The target is a cAMP-binding domain from Micromonospora, of the kind found in CRP and in the regulatory subunits of cAMP-dependent protein kinases. The site is mostly helical and mixes nonpolar side chains with arginines and aspartates.

Target sequence: MSSRTEDANRMPAWWSRASFAGRLSDADRASLLRIGGRQEFPSTHPLIRQGDRGRHLLLLTTGQARIMVEGSRRGPQGIALRYAGDLVGELSYLDDGPRSASVVAVGPVVVRHIPAEAFDQYLRHHPAAHRPFARLLADRLRAADRRTVTASYDTTTRVAAVLADLTVLTDDELVAHTTQRELAQLVDASQISVHRALRRLAHLGLVATRHGSIVIVDEVGLGRIAGSPAESIT

The starting design is a 76-residue minibinder: MSKEEEEEFEFFEALLEILKLTLKALKNGNFDGSDEMDKKADQIKHDPELSRLANYLKSVYKSIKEKRKKKKKKKK

Modelled complex:
């Protein structure tokens, strides 16, 4: 096992081809990183609060954040993770509506706080960023749509779908950073049912459970159980 | 902004409108903009890359609409 003294050289997802920043050319990305202002947040601090007004965007440059939605029965529910290279706040930028979710730091986070007007100018001066931004929005809406399907499936299918949505590359492993208690909230099921579902998925060779996380052993197989098509990005 | 840049931005604005209509469908179950969705998709169908993205967005919108119809049938 290698030393972690060089953690900055092993940052997962910072320039992921799936993130907004990762889809940009080097020149467009460099320009993006120069707009707005740097802000830091300690772990657990909300970067954005659900219900607030504001059209600004945040670009994560270091660390990760969890997207949280208030549930009426179970309190806040985590619905997604975001990593370096990801934008957050994009839906209120798009429609000028109240923030639809909270964005909460998981560990220390550094962002660029990008005013809406600065991002407007960026898009006007960088037309090659238009398709990546539209694709980001479409992917976020598709992920939200897939979550509404989970209410009609059995618990194993619903757990598989949530894990597929939460999977990220971390230290050369595919990992969903969530607990069984959080999964129970996300799929609206008992912890006993979620534990049973995870054992079934592990028996099928699709996942492996750890404290505080779940390793995705077979991403394609997990997607088949989830009822989600294989990667739709071309 | 040149004339070519203005046209490219207009196509981007059509994409954004498609996304706004999809967001309304997702948040509120509001499908009143289905004709506008088709109109905006027609504006950008001439470019292969724009067509691929528009088709992807239309598939998301359609999926939301069908799921809302199934939910209504089950509640009856």
């Amino acid at each position: 096992m290698s030393s972690r003294t060089e953690d900055a050289n092993r940052m997962p997802a910072w320039w992921s081809r799936a993130s907004f920043a990762g889809r940009l050319s080097d020149a467009d990305r460099a320009s993006l990183l120069r707009i707005g202002g740097r802000q830091e947040f300690p772990s657990t601090h909300p970067l954005i609060r659900q219900g607030d007004r504001g059209r600004h965007l945040l670009l994560l440059t270091t660390g990760q954040a969890r997207i949280m939605v208030e549930g009426s029965r179970r309190g806040p529910q985590g619905i997604a993770l975001r990593y370096a290279g990801d934008l957050v706040g994009e839906l209120s930028y798009l429609d000028d509506g109240p923030r639809s979710a909270s964005v909460v730091a998981v560990g220390p986070v550094v962002v660029r706080h990008i005013p809406a007007e600065a991002f407007d100018q960026y898009l006007r001066h960088h037309p090659a960023a238009h398709r990546p931004f539209a694709r980001l929005l479409a992917d976020r809406l598709r992920a939200a749509d897939r979550r509404t399907v989970t209410a009609s499936y059995d618990t194993t299918t619903r757990v598989a779908a949530v894990l597929a949505d939460l999977t990220v590359l971390t230290d050369d492993e595919l990992v969903a950073h969530t607990t069984q208690r959080e999964l129970a909230q996300l799929v609206d099921a008992s912890q006993i049912s979620v534990h049973r579902a995870l054992r079934r998925l592990a028996h099928l060779g699709l996942v492996a459970t750890r404290h505080g996380s779940i390793v995705i052993v077979d991403e394609v197989g997990l997607g088949r159980i989830a009822g989600s098509p294989a990667e739709s990005i071309t | 902004m040149s004339k070519e840049e203005e046209e490219e931005f207009e196509f981007f604005e059509a994409l954004l409108e498609i996304l706004k209509l999809t967001l309304k469908a997702l948040k509120n179950g509001n499908f009143d903009g289905s004709d506008e969705m088709d109109k905006k998709a027609d504006q950008i169908k001439h470019d292969p890359e724009l067509s691929r993205l528009a088709n992807y967005l239309k598939s998301v919108y359609k999926s939301i609409k069908e799921k809302r119809k199934k939910k209504k049938k089950k509640k009856k």

Binder helix 1 runs past target residues L91, L94, F133 and L141, while binder helix 3 follows the target from R131 to V149. Each round mutates the incumbent, the best design up to that point, and is compared with it. All structures and effects on binding come from computation, not from measurement.

## Round 1: E49S

E49S, in binder helix 3, makes the modelled interaction weaker. The glutamate forms a salt bridge with target R131. Serine still touches that arginine but cannot pair with its charge, and the bridge from binder E8 to R131 also disappears. The lost charge pairing is the likely cost, and E49 stays.

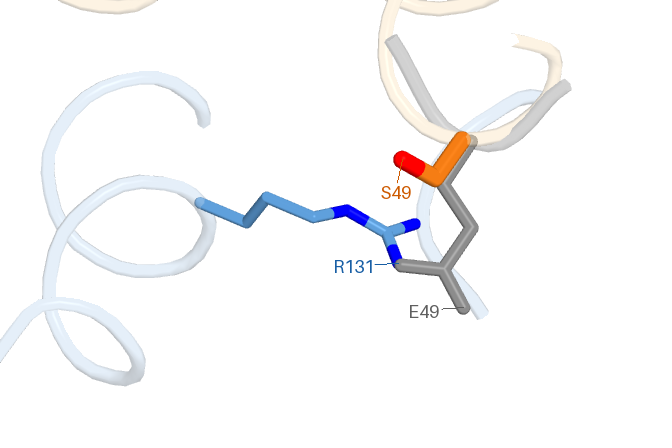
E49S beside target R131, with the old side chain in gray, the new one in orange and target residues in blue. Only one of the repeated predictions is pictured each time, with dashes for its possible hydrogen bonds; a bond that most other predictions lack is treated as absent in the text.

## Round 2: L16I

L16I, in helix 1, is expected to reduce affinity sharply. Leucine rests against target L94, whereas isoleucine only grazes L94 and L137. Binder L19 and L23 lose their contacts with target A134 and L91, although binder E49 gains a salt bridge to R135. Moving the side-chain branch closer to the backbone probably spoils the fit, so leucine is kept.

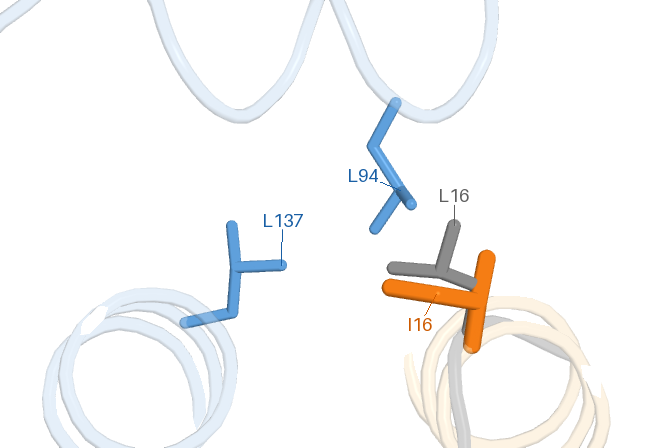
L16I with target L94 and L137.

## Round 3: L53A

With L53A in helix 3, the design is a much poorer predicted binder and is set aside. The leucine covers target A134, while the mutant cannot be placed reliably on the target. A small target residue leaves room for the binder to fill, and a second alanine is presumably too short to do so.

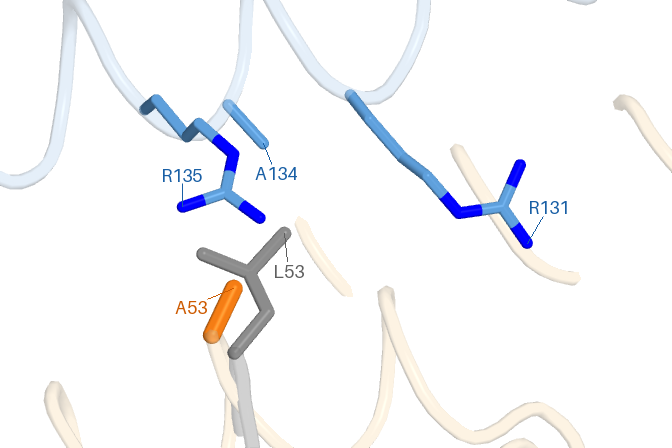
L53A with target R131, A134 and R135.

## Round 4: F12L

F12L greatly weakens the modelled interaction. The phenylalanine, in helix 1, lies against target L123, H130 and F133. With leucine there is no trustworthy binding geometry to inspect. Since both residues are nonpolar, the ring's size and flat shape seem to matter, and F12 remains.

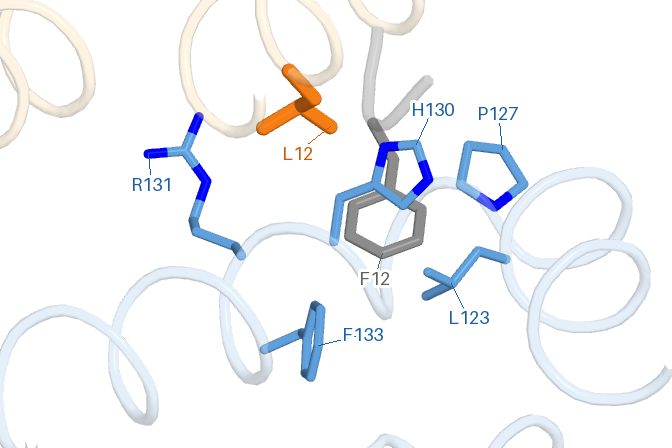
F12L among target L123, P127, H130, R131 and F133.

## Round 5: L23Y

L23Y gives a poorer predicted binder. Leucine, in helix 1, fits among target L91, D95 and L141, but tyrosine retains only L91. Binder K27 also loses its salt bridge to D95, while binder L16 and L26 pick up contacts. The larger ring appears to shift the helix's fit unfavorably, and the incumbent stands.

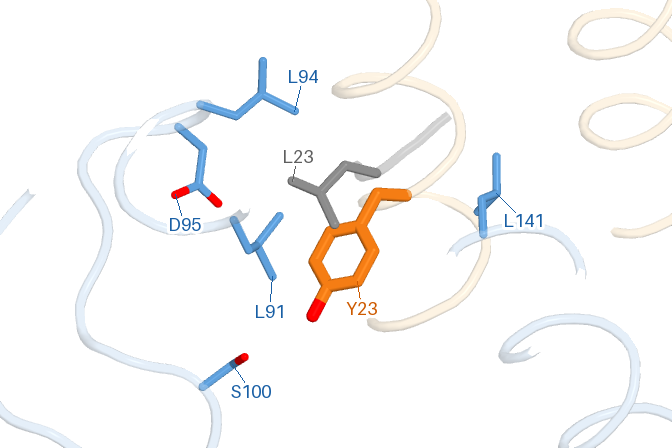
L23Y with target L91, L94, D95, S100 and L141.

## Round 6: E49M

E49M is expected to reduce affinity and is not kept. Methionine lies along target R131, but the salt bridges from position 49 and binder E8 are lost, just as with serine. A short polar residue and a long nonpolar one both fall short, which suggests that the negative charge is what counts.

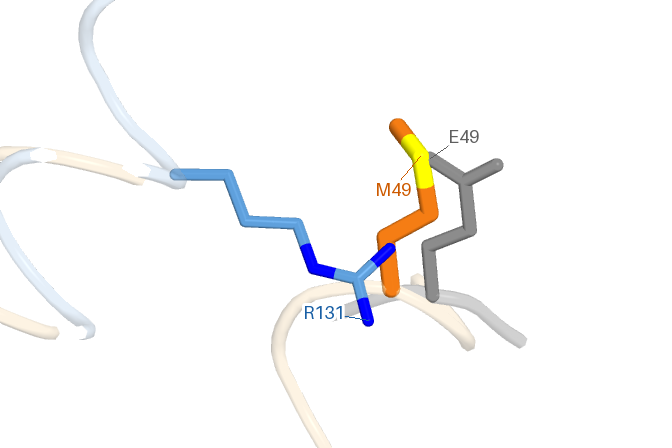
E49M beside target R131.

## Round 7: L50F

With L50F in helix 3, the modelled interaction gets stronger. Both leucine and phenylalanine sit against target R131, so the contact partners alone do not explain the gain. An aromatic face may offer the arginine a broader surface, or a cation–π interaction. This design becomes the incumbent.

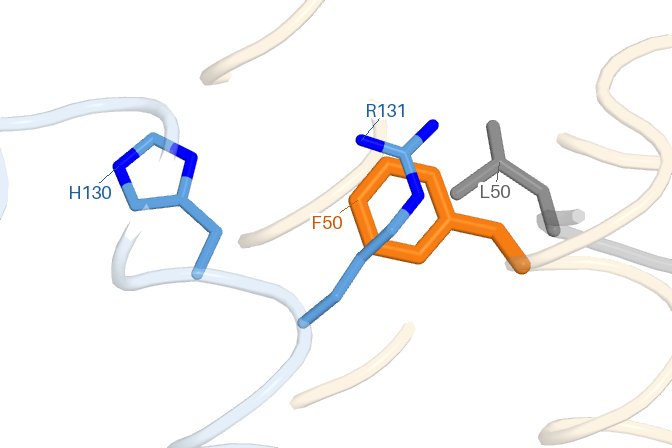
L50F with target H130 and R131.

## Round 8: V60I

V60I is expected to enhance affinity. In the incumbent, this helix 3 valine only brushes target L141 and D145, whereas isoleucine makes firm contact with R142. The extra carbon plausibly closes a small gap, since much of an arginine side chain is a nonpolar stalk. I60 is carried forward alongside F50.

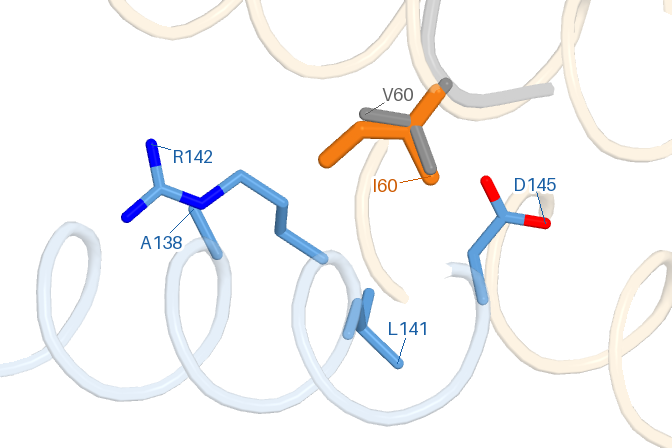
V60I with target A138, L141, R142 and D145.

## Round 9: T22V and K27H

Together, T22V and K27H in helix 1 weaken the modelled interaction. Valine preserves threonine's contact with target L141. Histidine gives up lysine's salt bridge to D95 and merely skims S100. Replacing a long, charged residue with a shorter, mostly neutral one is the more obvious suspect, but neither mutation is tested alone. Both are dropped.

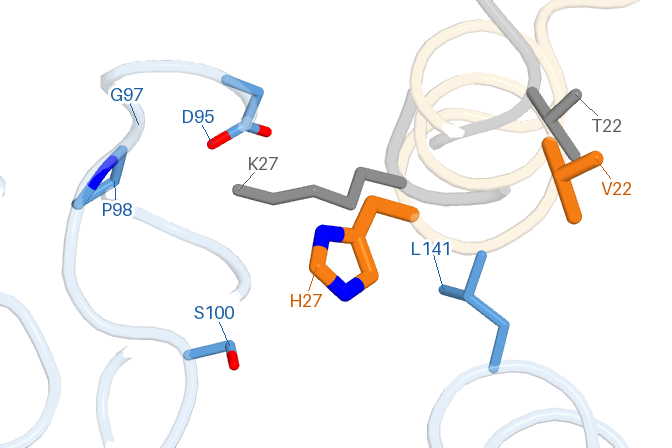
K27H and T22V with target D95, G97, P98, S100 and L141.

## Round 10: F12R and L26F

Combining F12R with L26F yields a far poorer predicted binder. Arginine keeps target H130 and hydrogen-bonds to the backbone of P127, but leaves L123. At position 26, also in helix 1, phenylalanine keeps A144 and trades D145 for L141. Elsewhere, binder L23 loses L141 and binder D47 loses its salt bridge to R131.

Round 4 makes the removal of F12 a plausible cause, though L26F may contribute. The incumbent is unchanged.

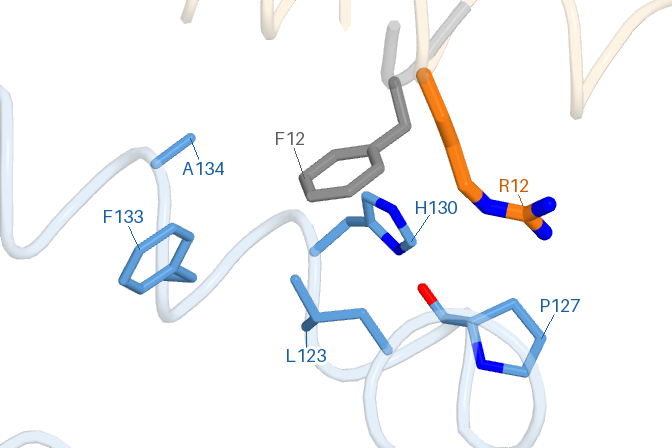
F12R with target L123, P127, H130, F133 and A134.

## Round 11: K39E

K39E leaves predicted affinity about the same. The position is in helix 2, and neither lysine nor glutamate makes a lasting contact with the target. That separation probably explains why even a charge reversal has so little effect. K39 is retained.

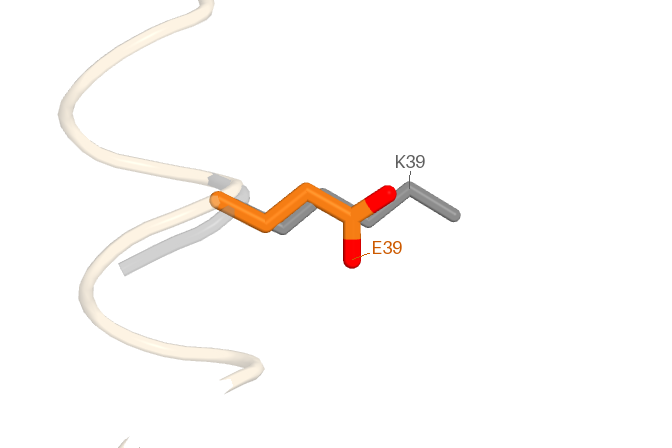
K39E, with no target residue near enough to be drawn.

## Round 12: L23W

The modelled interaction gets weaker with L23W. Tryptophan keeps leucine's contacts with target L91, D95 and L141, reaches S100 and donates a hydrogen bond to D95. Over on helix 3, however, binder Y56 loses its hydrogen bond to D139, and S63 and K67 lose theirs to D145.

As with tyrosine, a bulky ring here seems to unsettle the fit elsewhere, so local gains can mislead. Leucine stays.

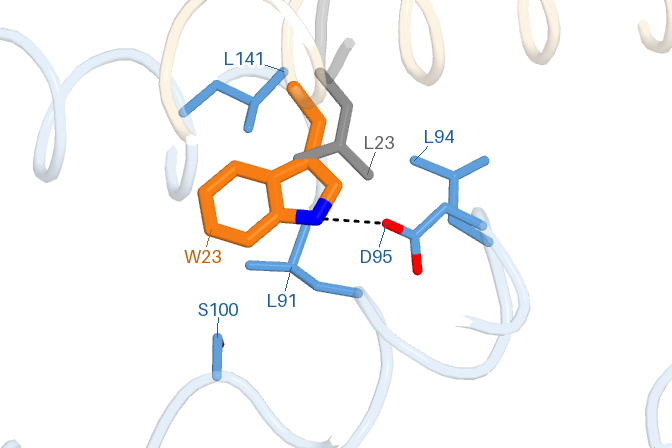
L23W with target L91, L94, D95, S100 and L141.

## Round 13: I60Y

I60Y is expected to reduce affinity severely. Isoleucine nestles against target R142, but the tyrosine variant has no dependable modelled arrangement. Read with round 8, this suggests a space that welcomes one more carbon than valine but cannot take a phenol ring. I60 is kept.

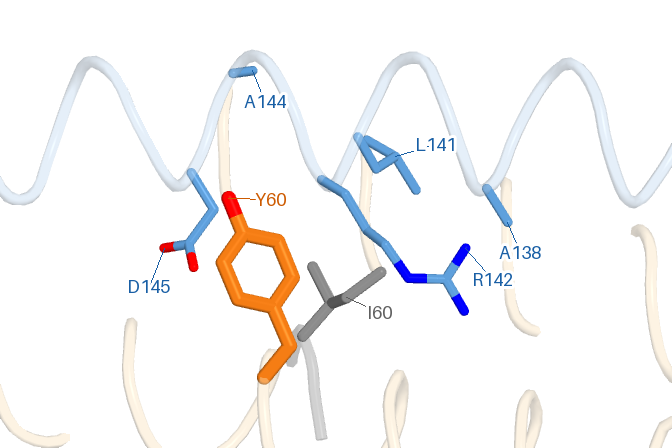
I60Y with target A138, L141, R142, A144 and D145.

## Round 14: L19A and Y56E

L19A and Y56E together produce a better predicted binder. In helix 1, alanine gives up leucine's contacts with target A134, L137 and A138 and touches the site only lightly. In helix 3, tyrosine's contact with A138 and hydrogen bonds to D139 and R142 give way to glutamate's salt bridges with R135 and R142, at the price of a like charge near D139.

Binder L16 now meets target L94 and F133, and binder L53 gains A134. The new charge pairing may drive the gain, or the smaller residue 19 may let its neighbors settle closer; the round cannot separate them. Both mutations enter the incumbent.

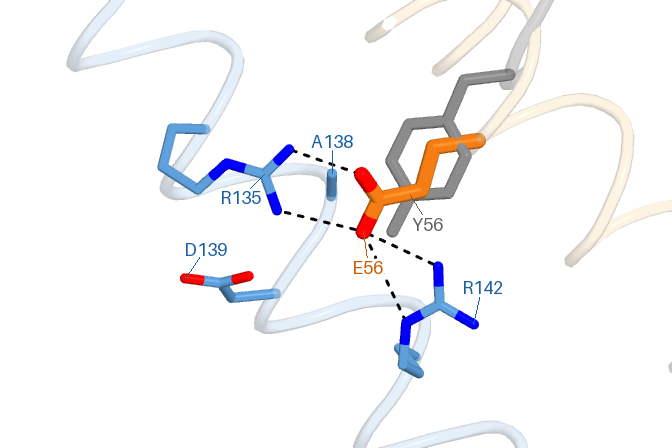
Y56E with target R135, A138, D139 and R142.

## Round 15: F9L and L53I

Predicted binding is essentially unchanged by F9L with L53I. In helix 1, leucine loses phenylalanine's contact with target R124 and scarcely reaches H130. At position 53, isoleucine lets go of R135 but still covers A134. Unlike alanine, it may supply enough bulk there, although the paired mutations could mask each other. Neither is adopted.

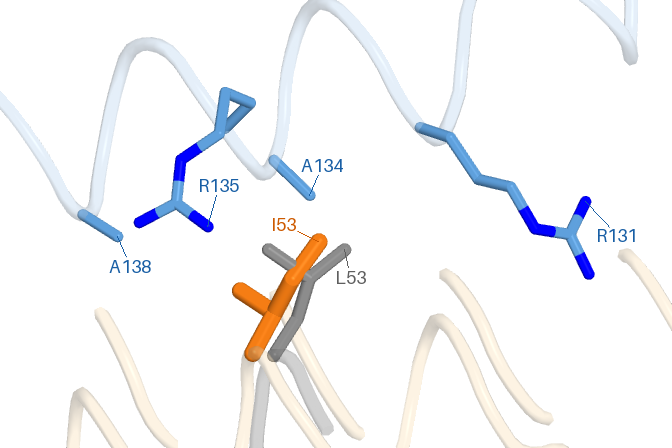
L53I with target R131, A134, R135 and A138.

## Round 16: L15V

L15V makes no appreciable difference to the modelled interaction. Leucine, in helix 1, leans on target A134, which the shorter valine only just reaches. Full contact from this position therefore seems dispensable. The incumbent keeps L15.

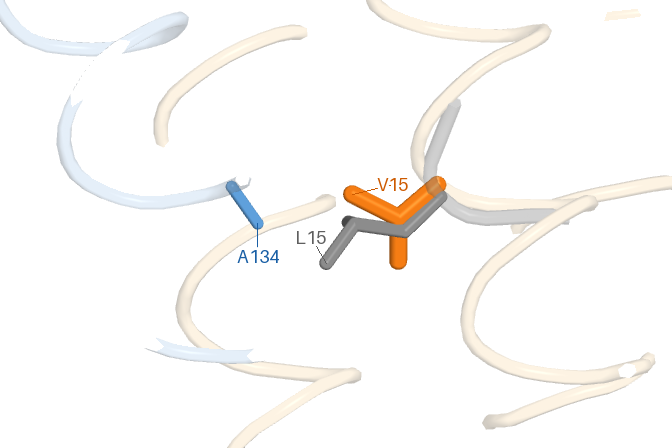
L15V beside target A134.

## Round 17: L15R and I60R

With L15R and I60R, the modelled interaction gets far weaker. The incumbent's L15 touches target A134, and its I60 sits among L141, R142 and D145; the double mutant has no credible placement. Long, positive side chains may crowd these spaces and repel the target's arginines, but their separate effects are unknown. Neither is carried forward.

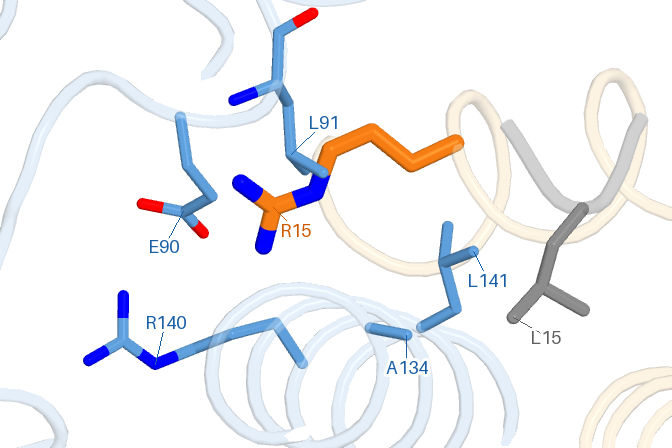
L15R, laid onto the earlier design's pose, with target E90, L91, A134, R140 and L141.

## The final design

The best design overall comes from round 14 and carries L19A, L50F, Y56E and V60I. It is a far better predicted binder than the start, and its interface is modelled with confidence.

Final sequence: MSKEEEEEFEFFEALLEIAKLTLKALKNGNFDGSDEMDKKADQIKHDPEFSRLANELKSIYKSIKEKRKKKKKKKK

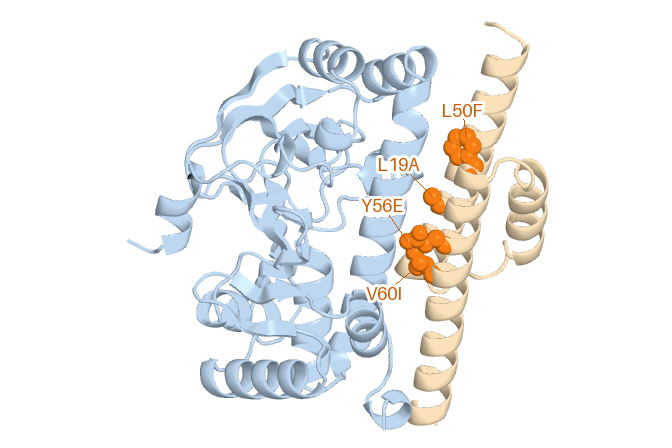
The whole final complex, with the target in pale blue, the binder in pale orange and side chains that differ from the start as orange spheres.

## What this target wants

The predictions favor nonpolar side chains of closely matched shape. On binder helix 1, that means phenylalanine at 12 against target L123, H130 and F133, leucine at 16 against L94, and leucine at 23 among L91, D95 and L141. On helix 3, they favor phenylalanine at 50 against R131, a leucine-sized residue at 53 over A134, and isoleucine at 60 beside R142.

Around this core, the models favor complementary charges. Glutamate is preferred at binder position 49 near target R131, although its salt bridge is absent from the final model. Glutamate at 56, facing R135 and R142, is supported only together with alanine at 19, and the case for lysine at 27, facing D95, also rests on a paired change. Valine at 15 and a charge reversal at 39 appear tolerated.

The predictions argue against losing the ring at 12, isoleucine at 16, alanine at 53, large aromatics at 23, tyrosine at 60, and arginines placed together at 15 and 60.